# Fitting an antibody to a charged, helical surface

How can a binder bury a surface crowded with charges? On this DUF4440 domain-containing protein from Cytophagales, a largely helical site mixes acidic and basic side chains with small hydrophobic patches. Covering the patches releases water, but covering a charge is costly unless it finds a partner.

Target: MRHLLCLIVLLALAQSSMAQTAADRQEVLGILKRQNNDWNAGRVEQFMVGYWPSDSLTFVGKAGITYGYAATLANYKKRYPDRASMGTLAFTILKVDFPGPNVAYVIGKWHLTRPQIGDVGGHFTLLWRKINGRWLIVSDHSS

Starting antibody Fv: VH: QITLKESGPTLVKPTQTLTLTCTFSGFSLTTVVVGVSWIRQPPGKALEWLALIDYDGSTDNNPSLKSRLTVTKDTSKNQVVLTMTNMDPVDTATYYCARTYYGGYFDYWGQGTLVTVSS VL: DIQMTQSPSSLSTSVGDRVTITCRASQGIYAFVAWYQQKPGKAPKLLIYEASSLQSGVASRFSGSGSGTDFTFTISSLQPEDVATYFCQQEFDYPLTFGQGTKLEIK

This is the structural model for those sequences.
Amino acid sequence: MRHLLCLIVLLALAQSSMAQTAADRQEVLGILKRQNNDWNAGRVEQFMVGYWPSDSLTFVGKAGITYGYAATLANYKKRYPDRASMGTLAFTILKVDFPGPNVAYVIGKWHLTRPQIGDVGGHFTLLWRKINGRWLIVSDHSS
Amino acid sequence: QITLKESGPTLVKPTQTLTLTCTFSGFSLTTVVVGVSWIRQPPGKALEWLALIDYDGSTDNNPSLKSRLTVTKDTSKNQVVLTMTNMDPVDTATYYCARTYYGGYFDYWGQGTLVTVSS
Amino acid sequence: DIQMTQSPSSLSTSVGDRVTITCRASQGIYAFVAWYQQKPGKAPKLLIYEASSLQSGVASRFSGSGSGTDFTFTISSLQPEDVATYFCQQEFDYPLTFGQGTKLEIK
Repeated sequence: MRHLLCLIVLLALAQSSMAQTAADRQEVLGILKRQNNDWNAGRVEQFMVGYWPSDSLTFVGKAGITYGYAATLANYKKRYPDRASMGTLAFTILKVDFPGPNVAYVIGKWHLTRPQIGDVGGHFTLLWRKINGRWLIVSDHSS
Repeated sequence: QITLKESGPTLVKPTQTLTLTCTFSGFSLTTVVVGVSWIRQPPGKALEWLALIDYDGSTDNNPSLKSRLTVTKDTSKNQVVLTMTNMDPVDTATYYCARTYYGGYFDYWGQGTLVTVSS
Repeated sequence: DIQMTQSPSSLSTSVGDRVTITCRASQGIYAFVAWYQQKPGKAPKLLIYEASSLQSGVASRFSGSGSGTDFTFTISSLQPEDVATYFCQQEFDYPLTFGQGTKLEIK
């Protein structure tokens, strides 16, 4: 009797965790899809809404690390000042992992189709945290 | 506490330009996930989103009205201004300003102002 | 543009009844739906965001669910003060768009 009750509780906890992970995965993928749509419409400020609005945000690129949301947005505007340089973005998601209930790790590829100035692309890793009920990118490493 | 209030003319003639001001308090347009939108509602009809302005002055306008709309802000006065050109009787509506959160939903609304467009 | 189709367009029911309103998006929008209450002559009031998150200060009898294209808003036990028009709104892509509304009345 006691072993059966423990097994029933363990099965219920596992099912609850699987349902929460599936919902969290859908939210993270949805935010990435919104970012893709915003980029392709030239809405760089809306693209940034997926990022943690904090001075503690980190973005690591070829030139090194940038600290903070405002500085990261400024760098996107400097690197992609017009529609031709922004191009058409496509994400390829390679891995979505949930190391903890409020932590996500995403690996993917990005590609900009830019007919006038040449295509660019690379890989990214994204560390996410669930902050006040919302998933946000807290660290981005893109190369 | 967060409040927004629309002000401006309530009667406009066809072809004239409408200017509405949203004055808000309890927040500032310096938070990067916070913007202000203009939304209108013709009598008895659905709400229509018109435009969004964010903390750095970037705007997004509804494509169906894009050439007619200008949105500006004065952060020191906590004001956002909508300008809409070439008004027509079909533009008769209650106009709202609303705080926009994460570029997606409207958590605080002004009381609205009815703008009637007629000869 | 993403169209939001609400049903029913109007509903008349009794105090204490469970109320269900549905909204369908013309394309997949994950969980990016908000629900608003609008009383006559008043501005809309946010009740639910991101399909199921309850706005601060909103009564717990209000709830939302769904993902993808099909979304449901529920009042678990209708109160007299809930007489209003209810709207869904997609928060996924611009232009942001609303459903046509559901007018809720008490018999």

All structures and binding effects here are a prediction model's estimates, not measurements. Numbering is sequential along each chain. Binder residues are marked VH or VL, and unmarked residues belong to the target. Each mutant is built on and compared with the template, the best design so far.

## The central helices and their flanks

Would I regret ordering VH D60E with VL Y30S?

Result: Probably; predicted binding gets worse. In the template, VL Tyr30 lies against Leu29, Gly30 and Lys33, while VH Asp60 only grazes Arg43 and Gln46. Serine may cover too little of the helix, but the mutant cannot be placed reliably, and neither mutation can be blamed alone.

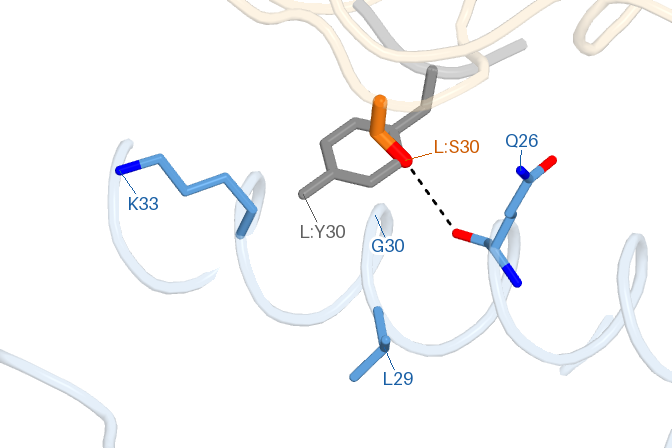
VL Y30S near Gln26, Leu29, Gly30 and Lys33, with the old side chain gray, the new one orange and target residues blue. Here and below, any dashes link polar atoms that lie close in one sampled model; the text goes by what most predictions agree on, which may be fewer bonds.

Is VH D60W with VL Y30L harmful or helpful to the complex?

Result: Harmful, by prediction. Tryptophan adds bulk where VH Asp60 skims Arg43 and Gln46, and leucine replaces the ring over Gly30. Without a trustworthy pose, the cause remains open.

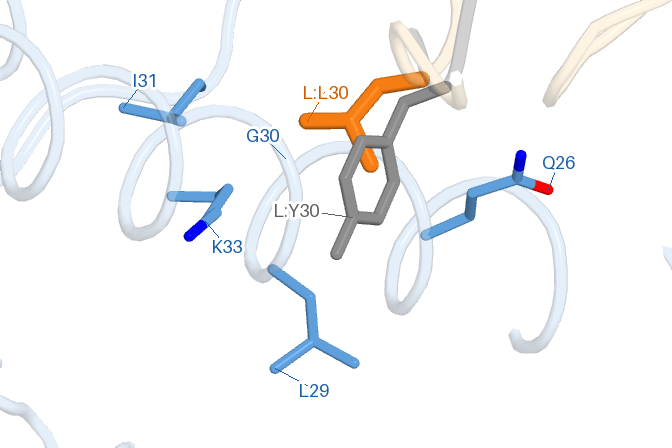
VL Y30L, laid onto the template's pose, near Leu29, Gly30 and Lys33.

Tighter or looser binding after VH Y102L with VL F92L?

Result: Looser, the model predicts. VH Tyr102 rests on Val49 and Arg134 and makes a backbone hydrogen bond to Arg34, while VL Phe92 covers Lys33 and Arg34. Either ring could matter, but the new contacts are too uncertain to say.

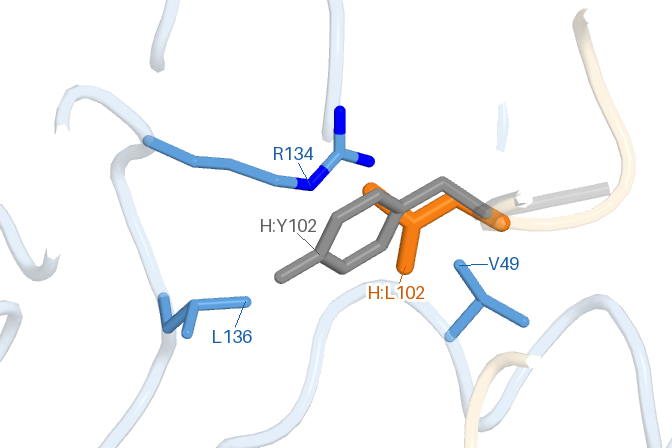
VH Y102L, laid onto the template's pose, near Val49, Arg134 and Leu136.

Would I regret ordering VH G104Y with VL A31V?

Result: No, predicted binding improves greatly, and this mutant becomes the template. Where glycine hardly reaches Arg34, VH Tyr104 lies against it and hydrogen-bonds to Asp38. VL Val31 meets Glu27, whereas alanine has no steady contact. Elsewhere, VH Asp60 gains a salt bridge with Arg43 and VH Tyr105 a hydrogen bond to Arg134, although VH Tyr102 loses its backbone bond. Filling empty space probably helps, but the credit belongs to the pair.

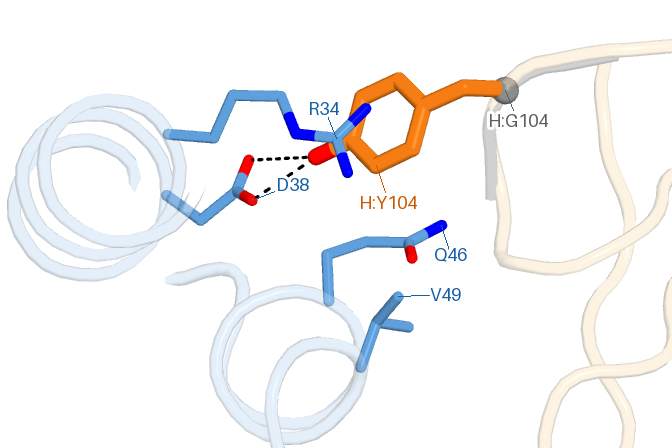
VH G104Y among Arg34, Asp38, Gln46 and Val49.

## Around the target's loops

Is VH V32I harmful or helpful?

Result: Neither; it is computed to be roughly neutral, and the template stays. Valine and isoleucine both touch Pro53 and Tyr69, so the extra carbon appears to add little, even with a new hydrogen bond from VH Ser58 to Glu45.

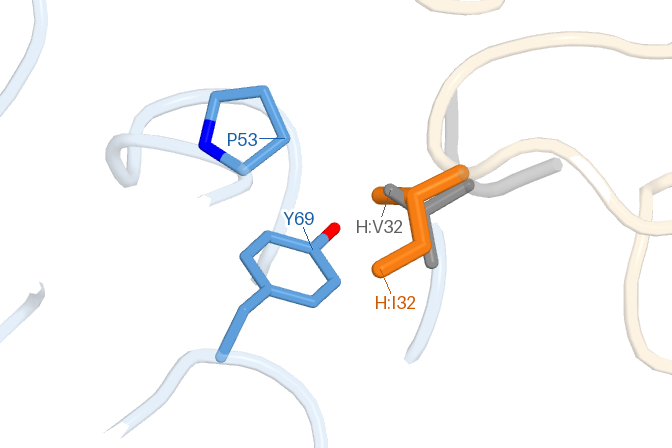
VH V32I beside Pro53 and Tyr69.

Tighter or looser after VL S53K?

Result: Tighter, by prediction, and the mutation joins the template. Serine only brushes Gly133. The longer lysine hydrogen-bonds to that residue's backbone and forms a salt bridge with Glu27. Its positive charge may also ease the repulsion between Glu27 and VL Glu50.

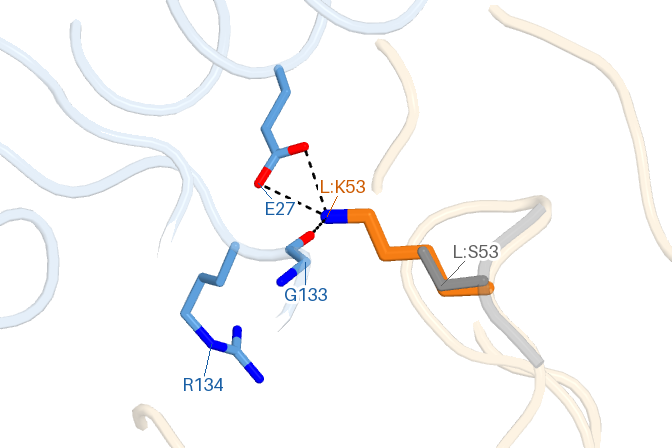
VL S53K with Glu27, Gly133 and Arg134.

Is VH Y104E an order I'd regret?

Result: Probably; modelled binding worsens, so tyrosine stays. Glutamate forms salt bridges with Arg34 and Arg134, but the hydrogen bond to Asp38 disappears, as does the one from VH Tyr105 to Arg134. The new ion pairs may not repay the cost of losing the ring and stripping water from a carboxylate.

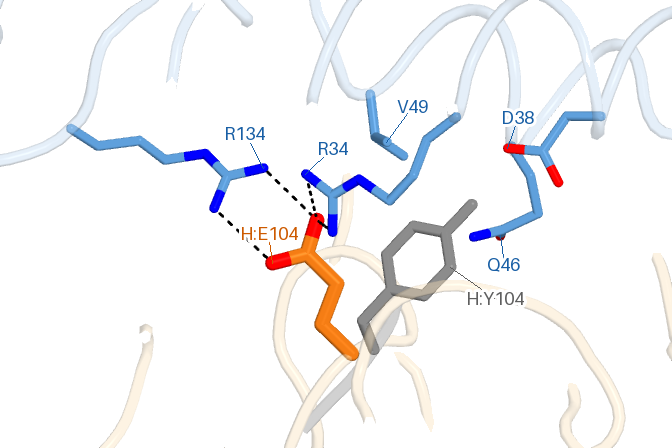
VH Y104E among Arg34, Asp38 and Arg134.

Does VH D56T with VH Y102L harm or help the complex?

Result: Neither in the model, and the template stands. VH Thr56 still touches Glu45, shedding both aspartate's repulsion with it and the salt bridge with Lys77. VH Leu102 keeps the contacts with Val49 and Arg134 and adds a backbone hydrogen bond to Gln46. That ring seems dispensable here, though opposing effects could be cancelling.

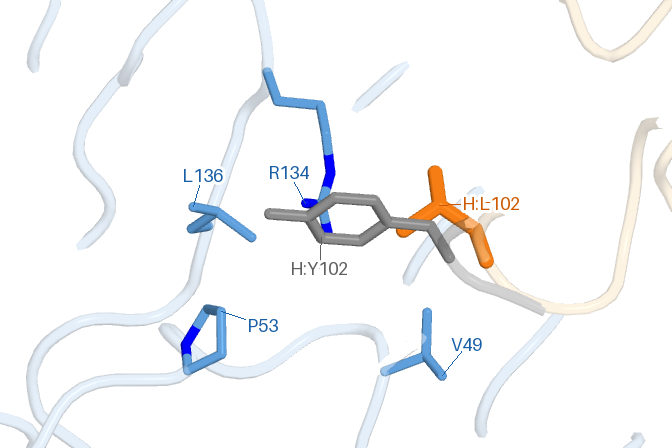
VH Y102L near Val49, Pro53, Arg134 and Leu136.

## The helices facing CDR-L1 and CDR-H2

Tighter or looser after VH Y105W with VL F32D?

Result: Predicted to be far looser, so neither is kept. VH Trp105 touches Arg134 but lacks tyrosine's hydrogen bond. VL Asp32 gains a salt bridge with Arg34 while giving up phenylalanine's cover of Gly30 and Ile31. A charge plausibly suits that nonpolar patch poorly, although either mutation could drive the loss.

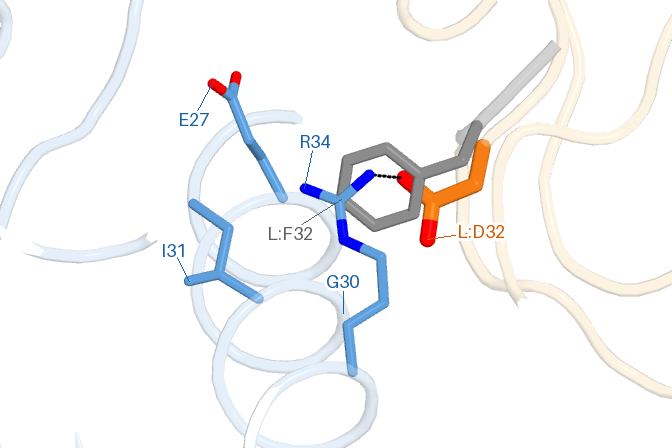
VL F32D near Gly30, Ile31 and Arg34.

Would I regret ordering VH Y55F with VL Y30T?

Result: Not really; expected binding is about the same, and the template remains. VH Phe55 settles against Glu45 and Leu73, where tyrosine only skims Tyr69 and Leu73. VL Thr30 retains Gln26 and Gly30 but loses Leu29 and Lys33. A gain on one chain may offset a loss on the other.

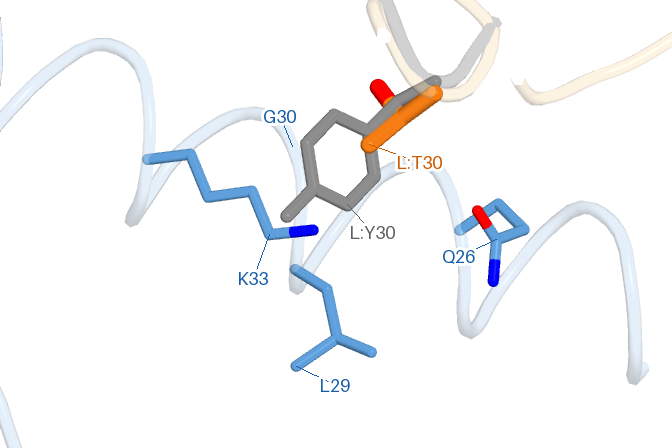
VL Y30T beside Gln26, Leu29, Gly30 and Lys33.

Is VH D54L harmful or helpful?

Result: Roughly neutral in the prediction, so it is set aside. Leucine removes a negative charge near Glu45 and contacts both Glu45 and Gln46. Meanwhile VH Ser58 loses its hydrogen bond to Glu45, which may counter the relief.

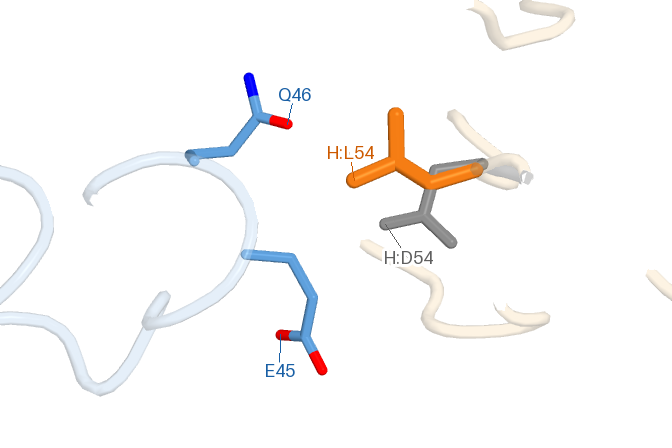
VH D54L beside Glu45 and Gln46.

Tighter or looser after VL V31I?

Result: Neither, as modelled, and valine stays. Isoleucine keeps the contact with Glu27 and reaches Gln26, while the VH Ser58 bond to Glu45 is lost. More hydrocarbon against these polar residues seems to buy little.

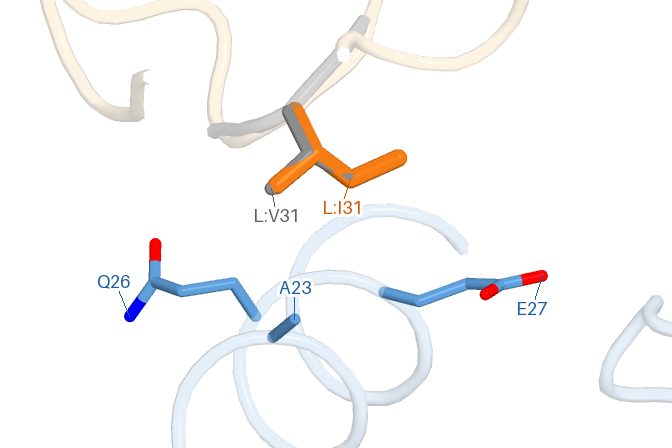
VL V31I near Ala23, Gln26 and Glu27.

Would I regret ordering VH V33G with VL F32H?

Result: Probably; predicted binding is far worse, and both are dropped. VH Gly33 gives up valine's contact with Pro53 and scarcely reaches Val49. VL His32 hydrogen-bonds to the Gly30 backbone but loses Ile31, and VL Glu50 switches its salt bridge from Arg134 to Arg34. Lost nonpolar contact on either chain may outweigh the new polar bonds.

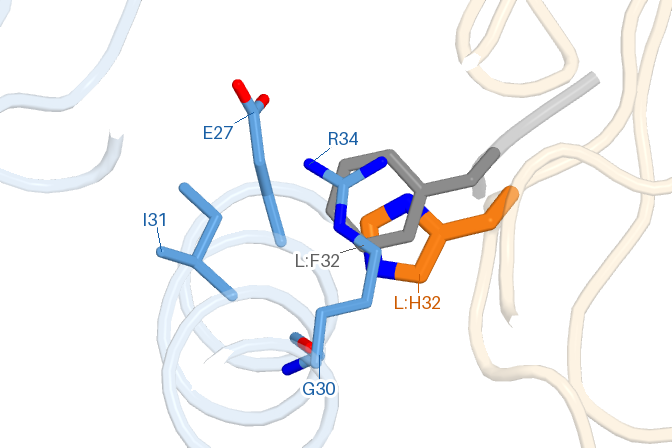
VL F32H near Gly30, Ile31 and Arg34.

Is VH D54L with VH D56T harmful or helpful?

Result: Helpful, the model predicts, and both enter the template. Two aspartates near Glu45 give way to neutral side chains that rest against it, with VH Thr56 donating a hydrogen bond. The gain comes despite losing the Lys77 salt bridge and hydrogen bonds from VH Ser58 and VL Tyr94. Since VH D54L alone is neutral, as is VH D56T alongside VH Y102L, both charges may need to go, though VH D56T is never tested alone.

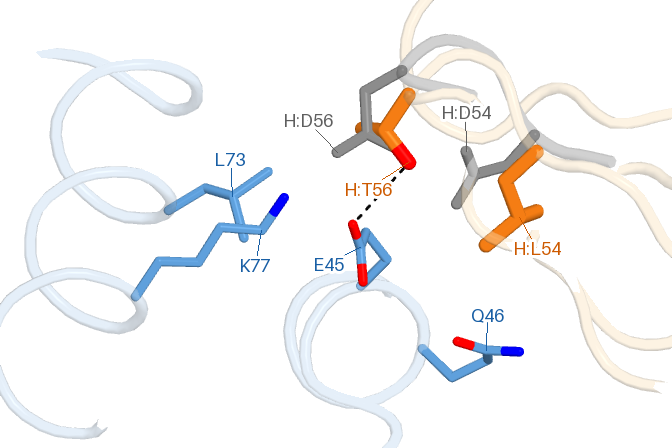
VH D54L and VH D56T near Glu45, Gln46, Leu73 and Lys77.

## The whole interface

The best design combines VH D54L, D56T and G104Y with VL A31V and S53K. Its interface is confidently modelled, and its predicted binding is far better than that of the starting design.

Final sequence: VH: QITLKESGPTLVKPTQTLTLTCTFSGFSLTTVVVGVSWIRQPPGKALEWLALILYTGSTDNNPSLKSRLTVTKDTSKNQVVLTMTNMDPVDTATYYCARTYYGYYFDYWGQGTLVTVSS VL: DIQMTQSPSSLSTSVGDRVTITCRASQGIYVFVAWYQQKPGKAPKLLIYEASKLQSGVASRFSGSGSGTDFTFTISSLQPEDVATYFCQQEFDYPLTFGQGTKLEIK

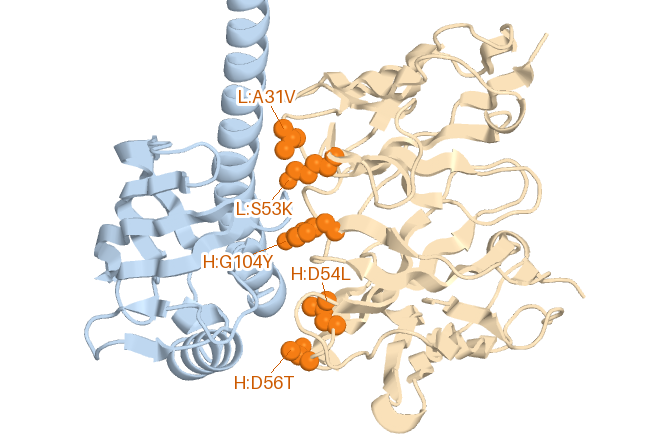
The final complex, with the target pale blue, the binder pale orange and side chains that differ from the start as orange spheres.

At the centre, the predictions favor VH Tyr104, which covers Arg34 and hydrogen-bonds to Asp38. Near the target's glutamates they favor opposite charge or none: VL Lys53 for Glu27, and VH Leu54 with VH Thr56 for Glu45. Valine and isoleucine serve about equally at VH 32 and VL 31.

On the weaker evidence of paired mutations, they also favor keeping VL Phe32 over Gly30 and Ile31, VH Val33 on Pro53, VH Tyr105 bonded to Arg134, and VL Phe92 against Lys33 and Arg34. They disfavor clustering acids beside Glu45 and trading well-seated aromatic rings for carboxylates near Arg34, even when a salt bridge results.